# Antibody Fv design against the addiction module toxin RelE

The starting design was an antibody Fv modelled against RelE from the Parcubacteria group. No design was ever made or assayed, so all structures and binding effects are predictions.

Target: MNMLNVVYYVRSADGISPIKEDLEKIKKDSIKAKIKAAIAHVAERNGRASYVISKNIRGFHFSEIRIKFPRNLYRVLYFIWRDRKLILLHMFVKQEGEETPVKELSAAEKRYADFISHANSY

Starting design: VH: EVQLVESGGGLVQPGGSLRLSCAASGFDVDDYKMHWVRQSPGKGLEWVARINLEENYTRYADSVKGRFTISADTSKNTAYLQMNSLRAEDTAIYYCSRSDDTGPNWLDYWGQGTLVTVSS VL: DIQMTQSPILLSASVGDRVTITCRASQDFELAEAWYQQRTNGSPRLLIYSADKLESGVPSRFSGSRSGTDFTLTISSLQPEDEADYYCQQTGDDLTTFGAGTKVEIK

In silico complex, binder last:
């Protein structure tokens, strides 16, 4: 079974994981659990849940996990490191009717670059 | 094979209305953003509108807001542009195009275009 | 509002020449620039996305680069079929804007 190890991105400057903090700020436990389950399903490489879509994002070094709810969409941006680790970069929520700001993708790309600068720490 | 075929262009008087269609094949319109881009003689390309059905949003260029409406019908796999209150400056070839549903608007496939002429 | 100023408007070159087209954004933006080719009587065709990534099926003589707000399309060895109009595009915010275009002619 090819299971990827799920790892949170941490900033090189202070060792703090902004995506882990964002995930833990989610007040409703059922939402948090669904997001964590979606990440786990993607880490299995063969796992699939009807509420989860995983897509490459063209032009960037990462992919997107979508976790659908009735009126919003949680998005987790990640990449696979050396076929062993699923590195979580960024999470955000999009409300119904909103377009995803490209700034969210830029934020994840900057975190990707920071990860690469200190990848030996992982 | 991805194909986009526009139709519905023609000659219309100022103040009139016209509905353009973009029939898609080789992909589902609800898996992509669908766009309208126009090109007038001597002006080059102008983005007009986009729709993302999955994320339920539309966006418009300032020049067409309030007059044009983009929509799509998944059962017919077709995008539409309803153009109202047409003006002479709306005269152009109208292209349908697509981009990935997430990320920047890289317009990777384009139709052949349909001509709209607004003339008194 | 991000404007894309494209130059030159007209470029005349011989087969085999190295050709460079420039596009300048009016503001720094975090995102995304592309290049399109449009042959006479044809539809636009994506050549380069994300400033420097080659679209599938596009010949390797095409390349893109970025320096700050300056974006460059290069054709390393101009071919007869490269006679076309070329457009840059930015899509780094809610809007999408194109440059005014560059016509490339073969001498």
């Amino acid at each position: 079974m090819n299971m990827l190890n799920v790892v949170y991105y941490v900033r090189s400057a202070d060792g703090i994981s902004p995506i882990k903090e964002d995930l833990e700020k989610i007040k409703k436990d059922s939402i948090k659990a669904k997001i964590k389950a979606a990440i786990a399903h993607v880490a299995e490489r063969n796992g699939r849940a009807s509420y989860v879509i995983s897509k490459n994002i063209r032009g960037f070094h990462f992919s997107e996990i979508r976790i659908k709810f009735p009126r919003n969409l949680y998005r987790v941006l990640y990449f696979i490191w050396r076929d062993r680790k699923l590195i979580l970069l960024h999470m955000f929520v999009k409300q119904e009717g909103e377009e995803t700001p490209v700034k969210e993708l830029s934020a994840a790309e900057k975190r990707y670059a920071d990860f690469i600068s200190h990848a030996n720490s992982y | 094979e991805v194909q986009l075929v526009e139709s519905g262009g023609g000659l219309v008087q100022p103040g009139g209305s016209l509905r353009l269609s973009c029939a898609a094949s080789g992909f589902d319109v609800d898996d992509y953003k669908m766009h309208w881009v126009r090109q007038s003689p001597g002006k080059g390309l102008e983005w007009v509108a986009r729709i993302n059905l999955e994320e339920n949003y539309t966006r418009y260029a300032d020049s067409v807001k309030g007059r044009f409406t983009i929509s799509a019908d998944t059962s017919k796999n077709t995008a539409y542009l309803q153009m109202n209150s047409l003006r002479a400056e709306d005269t152009a070839i109208y292209y349908c195009s697509r981009s990935d549903d997430t990320g920047p608007n890289w317009l990777d496939y384009w139709g052949q275009g349909t001509l709209v002429t607004v003339s008194s | 509002d991000i404007q894309m100023t494209q130059s030159p408007i007209l470029l005349s070159a011989s087969v085999g020449d190295r050709v460079t087209i420039t596009c300048r954004a009016s503001q720094d933006f975090e995102l995304a620039e592309a290049w399109y080719q449009q042959r006479t009587n044809g539809s636009p065709r994506l050549l380069i996305y994300s400033a420097d990534k080659l679209e599938s099926g596009v010949p390797s003589r095409f390349s893109g680069s970025r320096s700050g707000t300056d974006f460059t399309l290069t054709i390393s060895s101009l071919q007869p079929e490269d006679e076309a109009d070329y457009y840059c595009q930015q899509t780094g915010d809610d809007l999408t804007t194109f440059g005014a275009g560059t016509k490339v002619e073969i001498k």

H: and L: mark the binder's heavy and light chains, each numbered sequentially; unprefixed residues belong to the target.

Acidic residues in CDR-H2 and CDR-H3 faced the target's basic Lys55, Arg66, Arg75 and Lys94, while H:Arg50 and H:Arg59 paired with Glu99. CDR-H3 and the CDR-L2 region covered the loop from Ile57 to Phe60, and L:Glu30 reached helical Ser106 and Lys110. Each step mutated the parent sequence, meaning the best design up to that point.

## 1. H:Glu55Trp, H:Asn56Lys, H:Asp108Gln

H:Glu55 formed salt bridges with Arg66, Arg75 and Lys94, H:Asn56 hydrogen-bonded to Glu96, and H:Asp108 paired with Arg58. These mutations left predicted binding about the same, and the parent sequence stayed. H:Trp55 lay against Leu73 and Lys94, H:Lys56 paired with Glu96, and H:Gln108 only grazed Arg58. The new contacts may have offset the lost salt bridges.

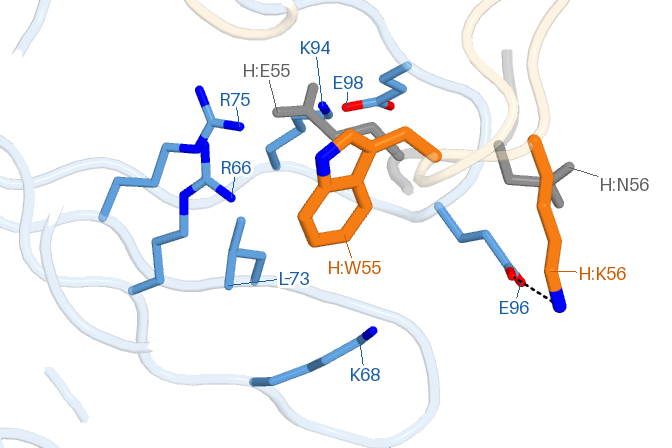
H:Glu55Trp and H:Asn56Lys near Arg66, Leu73, Lys94 and Glu96, with old side chains gray, new ones orange and target residues blue. Dashes in these pictures mark polar contacts in a single prediction; the text follows the consensus of the predictions, so the two can differ.

## 2. H:Asp31Asn, H:Thr102Pro

H:Asp31 in CDR-H1 brushed Lys55; H:Thr102 in CDR-H3 touched Ile57 and hydrogen-bonded to Glu64 and Arg66. The sequence containing both mutations was predicted to bind more tightly and became the parent sequence. H:Asn31 made no lasting contact, while H:Pro102 nestled against Lys55, Ile57 and Glu64. Salt bridges appeared from H:Glu54 to Lys55 and from H:Asp100 to Arg58. Proline may have stiffened the loop favorably, though neither mutation was tried alone.

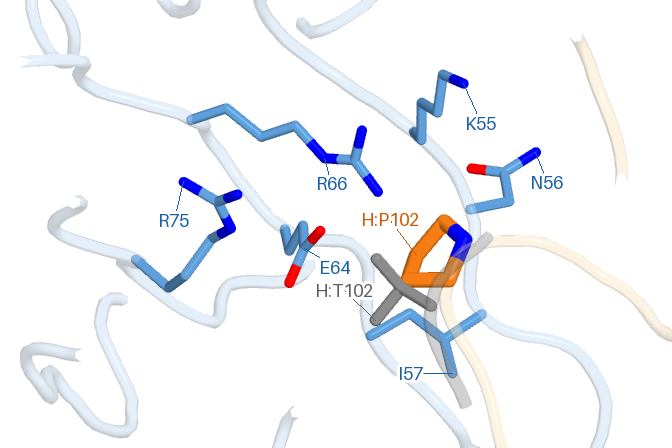
H:Thr102Pro near Lys55, Ile57, Glu64 and Arg66.

## 3. H:Pro104Tyr, L:Tyr49Thr, L:Asp93Glu

H:Pro104 rested on Phe60 and Leu105, framework L:Tyr49 covered Arg58 and Gly59, and L:Asp93 had no regular partner. Given these mutations, expected binding was greatly diminished, and they were dropped. The binder could not be placed reliably, so contacts offered no explanation.

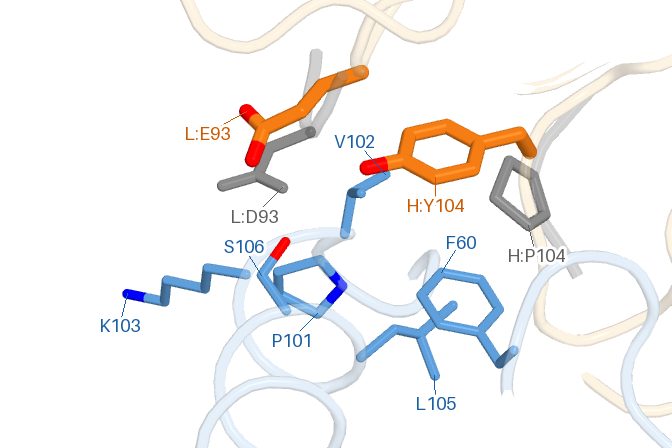
H:Pro104Tyr and L:Asp93Glu with Phe60, Val102 and Leu105.

## 4. H:Asp100Glu, L:Tyr49Ser

H:Asp100 paired with Arg58, and L:Tyr49 lay over Arg58 and Gly59. This pair sharply impaired predicted binding and was rejected. H:Glu100 kept the salt bridge, but L:Ser49 lost touch with the target. Removing the aromatic ring, as in step 3, was the likelier cause.

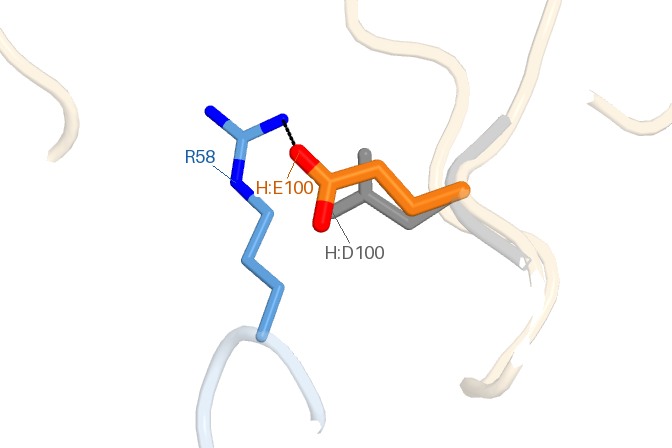
H:Asp100Glu beside Arg58.

## 5. H:Glu54Tyr, H:Asn56Gly, L:Lys53Tyr

H:Glu54 paired with Lys55 and Arg66, H:Asn56 skimmed Glu96, and L:Lys53 rested on Gly59. The resulting sequence was predicted to bind far more loosely and was discarded. H:Tyr54 met Ile53, Arg66, Lys68 and Leu73, while H:Gly56 and L:Tyr53 made only faint contacts. The H:Asp101–Lys55 and L:Glu30–Lys110 salt bridges also broke. Added surface contact apparently could not replace the charge pairing.

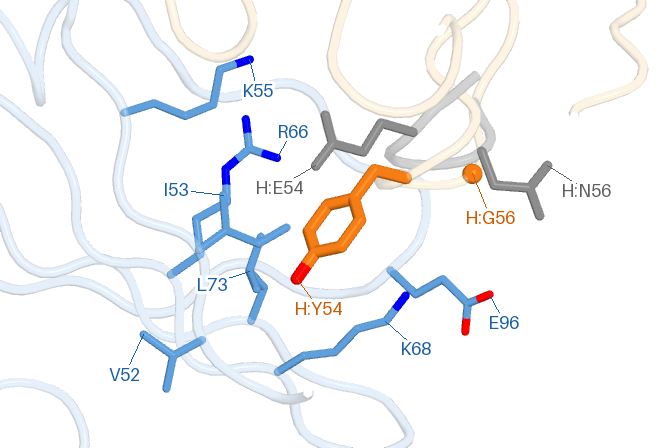
H:Glu54Tyr and H:Asn56Gly near Lys55, Arg66, Leu73 and Glu96.

## 6. H:Asp108Trp, L:Ser50Asn, L:Lys53Leu

H:Asp108 paired with Arg58; in CDR-L2, L:Ser50 grazed Gly59 and L:Lys53 leaned on it. Given these mutations, expected binding improved, and all were carried forward. H:Trp108 lay against Arg58, which lost its contacts with L:Tyr49 and L:Glu55. L:Leu53 still covered Gly59, and L:Asn50 brushed Gly59 and Phe60. An indole can stack favorably with arginine, and leucine removed a positive charge near a basic surface; either may have helped.

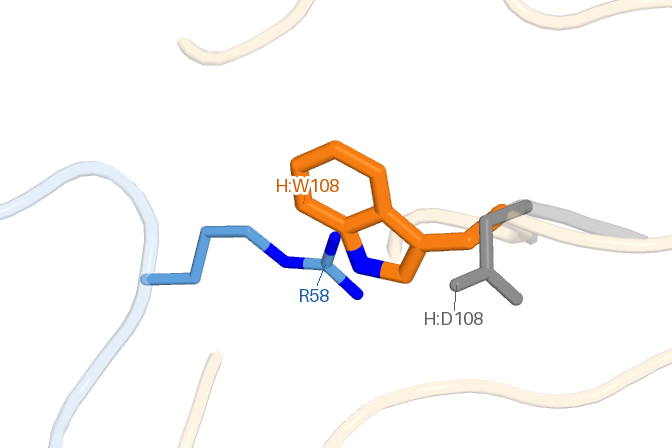
H:Asp108Trp beside Arg58.

## 7. H:Arg50His, H:Glu55Trp, H:Trp108Ser

H:Arg50 paired with Glu99, H:Glu55 engaged Arg66, Arg75 and Lys94, and H:Trp108 covered Arg58. These mutations severely impaired predicted binding and were dropped. H:His50 made just a hydrogen bond to Glu99, H:Trp55 met Lys68, Leu73 and Glu96, and H:Ser108 hardly reached Arg58. Since step 1 had tolerated H:Trp55, the other losses, or the combination, probably mattered more.

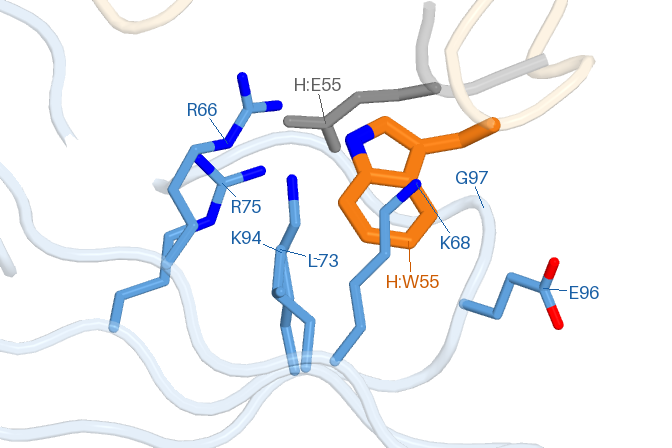
H:Glu55Trp near Arg66, Lys68, Leu73 and Glu96.

## 8. H:Tyr57Asn, L:Glu30His, L:Leu53His

H:Tyr57 lay along Gly97 and hydrogen-bonded to Glu99, L:Glu30 engaged Lys103, Ser106 and Lys110, and L:Leu53 covered Gly59. The mutated sequence was predicted to bind about as tightly, so the parent sequence remained. H:Asn57 bonded to the Gly97 backbone, L:His30 rested on Lys103 and Ser106, and L:His53 grazed Glu109. The Lys110 salt bridge seemed dispensable here.

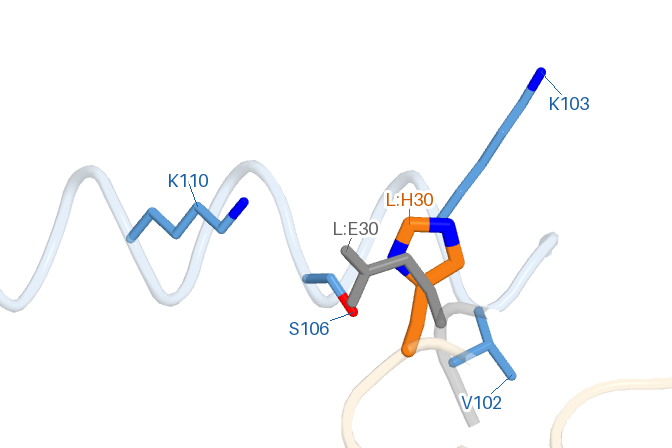
L:Glu30His near Lys103, Ser106 and Lys110.

## 9. H:Glu55Arg, L:Ala32Gly, L:Leu53Tyr

H:Glu55 paired with Arg66, Arg75 and Lys94, L:Ala32 touched Val102, and L:Leu53 touched Gly59. Given these mutations, expected binding was diminished, and none was kept. H:Arg55 put a positive charge beside those basic residues, where repulsion was likely. L:Gly32 lost Val102, and L:Tyr53 only skimmed His61 and Glu109.

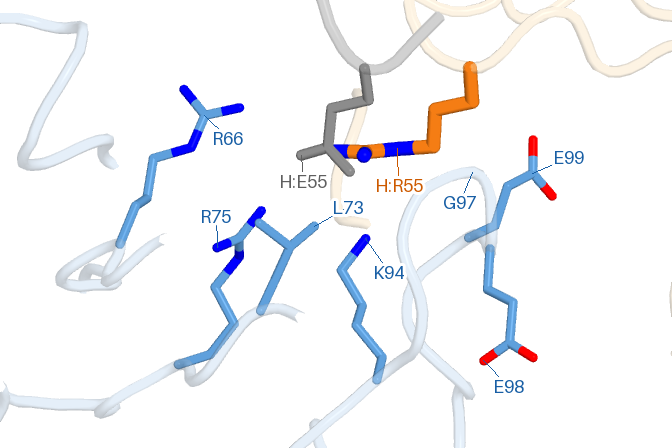
H:Glu55Arg near Arg66, Arg75 and Lys94.

## 10. H:Asp100Glu, H:Asn105His, L:Asp94Glu

H:Asp100 paired with Arg58, H:Asn105 hydrogen-bonded to Glu99, and L:Asp94 sat near that same acid. These mutations hardly moved predicted binding and were not adopted. H:Glu100 and H:His105 preserved the old interactions, while L:Glu94 brushed Glu99. Tolerance of H:Glu100 here further implicated L:Tyr49Ser in step 4.

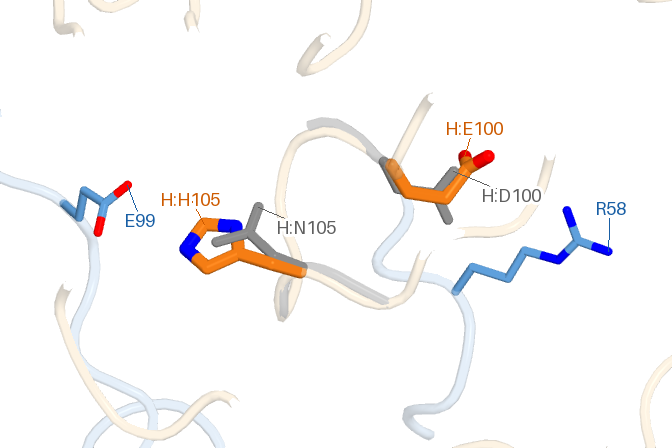
H:Asp100Glu and H:Asn105His with Arg58 and Glu99.

## 11. H:Pro102Arg, L:Ala32Trp, L:Thr91Asn

H:Pro102 fitted against Lys55, Ile57 and Glu64; L:Ala32 touched Val102, which L:Thr91 grazed. The sequence containing these mutations was predicted to bind more loosely and was rejected. H:Arg102 paired with Glu64 but approached Arg66 and Arg75. L:Trp32 spread over Phe60, Val102, Leu105 and Ser106, while L:Asn91 stayed marginal. Repulsion and the loss of both step 2 salt bridges may have outweighed the gains.

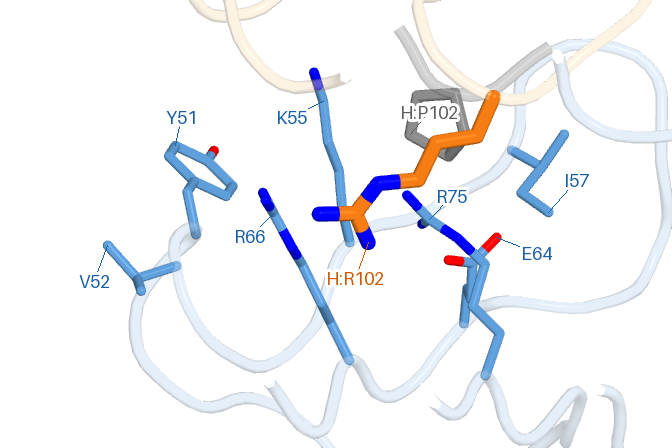
H:Pro102Arg near Glu64, Arg66 and Arg75.

## 12. H:Tyr57Phe, H:Asp100Arg

H:Tyr57 contacted Gly97 and hydrogen-bonded to Glu99, and H:Asp100 paired with Arg58. Given this pair, expected binding was weaker, and the parent sequence stayed. H:Phe57 kept the ring contacts without the hydrogen bond, and H:Arg100 faced Arg58. The charge reversal was the likelier cause, as step 8 had tolerated losing that hydrogen bond.

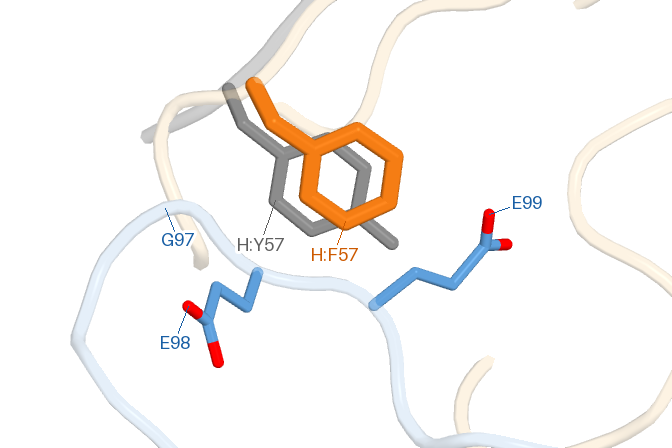
H:Tyr57Phe beside Gly97, Glu98 and Glu99.

## 13. H:Tyr57Arg, L:Leu31Phe, L:Leu53His

H:Tyr57 engaged Gly97 and Glu99, L:Leu31 skimmed Val102, and L:Leu53 covered Gly59. These mutations impaired predicted binding and were dropped. H:Arg57 bonded to the Gly97 backbone, L:Phe31 stayed peripheral, and L:His53 lacked a partner. The H:Asp100–Arg58 and H:Asp101–Arg66 salt bridges broke, but the contacts did not single out a responsible mutation.

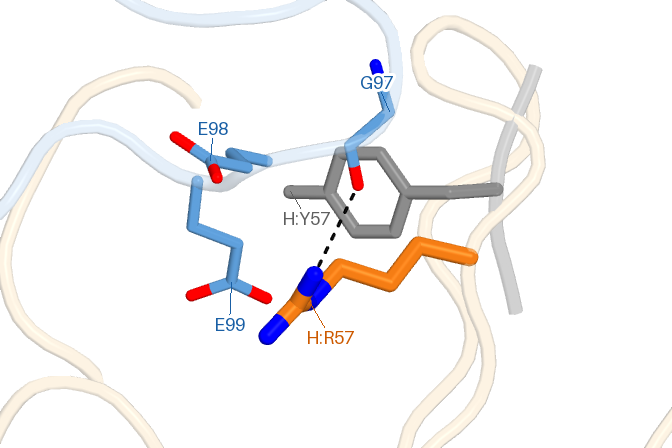
H:Tyr57Arg beside Gly97, Glu98 and Glu99.

## 14. H:Glu54Asp, H:Asn105Lys, L:Asn50Tyr

H:Glu54 paired with Lys55 and Arg66, H:Asn105 bonded to Glu99, and L:Asn50 brushed Gly59 and Phe60. The new sequence was predicted to bind far more loosely and was discarded. H:Asp54 kept Arg66 but traded Lys55 for Lys68, H:Lys105 paired with Glu99, and L:Tyr50 met Phe60. L:Ala32 lost Val102. The shorter acid may have fitted poorly, though these contacts hardly explained so large a drop.

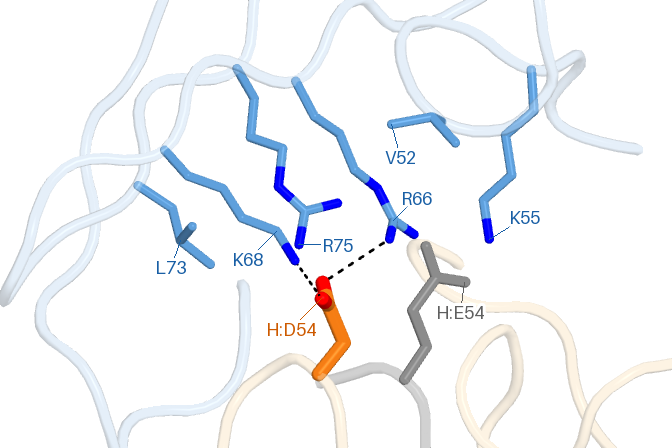
H:Glu54Asp near Lys55, Arg66 and Lys68.

## 15. H:Arg98Phe, H:Asp100Trp, H:Pro102Trp

H:Arg98 sat near the like-charged Arg58, H:Asp100 paired with it, and H:Pro102 met Lys55, Ile57 and Glu64. Given these mutations, expected binding was greatly diminished, and they were rejected. No dependable binding arrangement emerged, leaving it a guess that the bulky rings crowded CDR-H3.

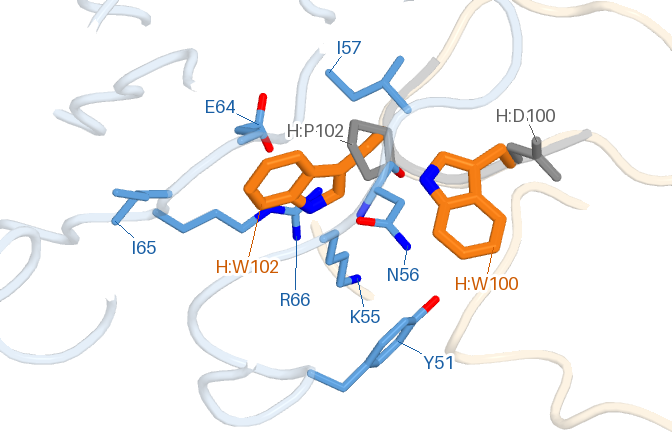
H:Pro102Trp and H:Asp100Trp, overlaid on the parent sequence's pose, with Lys55, Ile57, Glu64 and Arg66.

## 16. H:Glu55Asn, H:Arg59Glu

H:Glu55 paired with Arg66, Arg75 and Lys94, and H:Arg59 bonded to the Gly97 backbone. This pair strongly impaired predicted binding and was dropped. H:Asn55 bonded to the Gly97 and Glu98 backbone, H:Glu59 lost contact, and Lys55 lost its salt bridges to H:Glu54 and H:Asp101. Because step 1 had tolerated a neutral H:55, placing an acid near the target's acidic loop may have contributed.

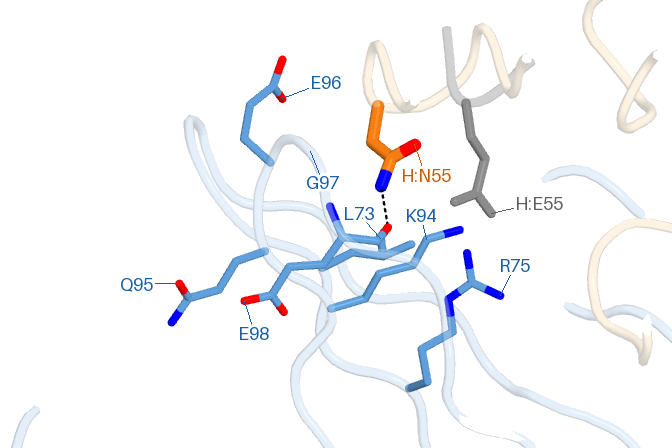
H:Glu55Asn near Arg75, Lys94, Gly97 and Glu98.

## The best design

The best design came from step 6 and carried H:Asp31Asn, H:Thr102Pro, H:Asp108Trp, L:Ser50Asn and L:Lys53Leu. Its predicted binding was far better than the start's, with moderate confidence in the interface.

Final design: VH: EVQLVESGGGLVQPGGSLRLSCAASGFDVDNYKMHWVRQSPGKGLEWVARINLEENYTRYADSVKGRFTISADTSKNTAYLQMNSLRAEDTAIYYCSRSDDPGPNWLWYWGQGTLVTVSS VL: DIQMTQSPILLSASVGDRVTITCRASQDFELAEAWYQQRTNGSPRLLIYNADLLESGVPSRFSGSRSGTDFTLTISSLQPEDEADYYCQQTGDDLTTFGAGTKVEIK

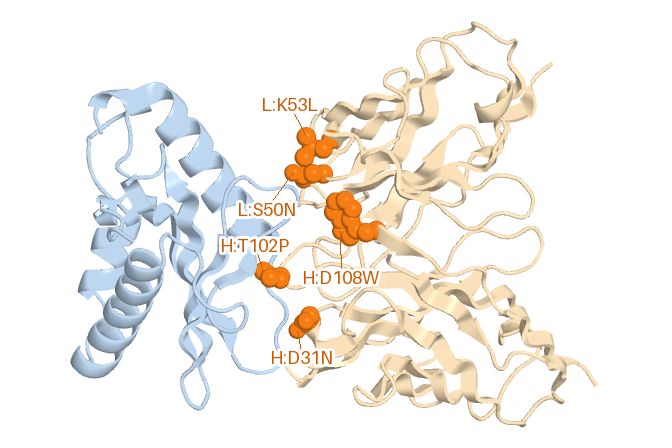
The final complex, with the target pale blue, the binder pale orange and side chains that differ from the start as orange spheres.

## What the predictions favored

Because mutations came in groups, single-position preferences remained inferences. The predictions favored acids at H:54, H:55 and H:101 facing Lys55, Arg66, Arg75 and Lys94, with H:Pro102 against Ile57. The Arg58 loop suited an acid at H:100, aromatic H:Trp108 and L:Tyr49, and nonpolar L:Leu53, with H:Pro104 on Phe60. The Gly97–Glu99 loop suited basic and hydrogen-bonding partners such as H:Arg50, H:Arg59 and H:Asn105.

The predictions argued against arginine at H:55, H:100 or H:102, replacing H:Glu54, shrinking L:Tyr49 and loading CDR-H3 with several new aromatic rings.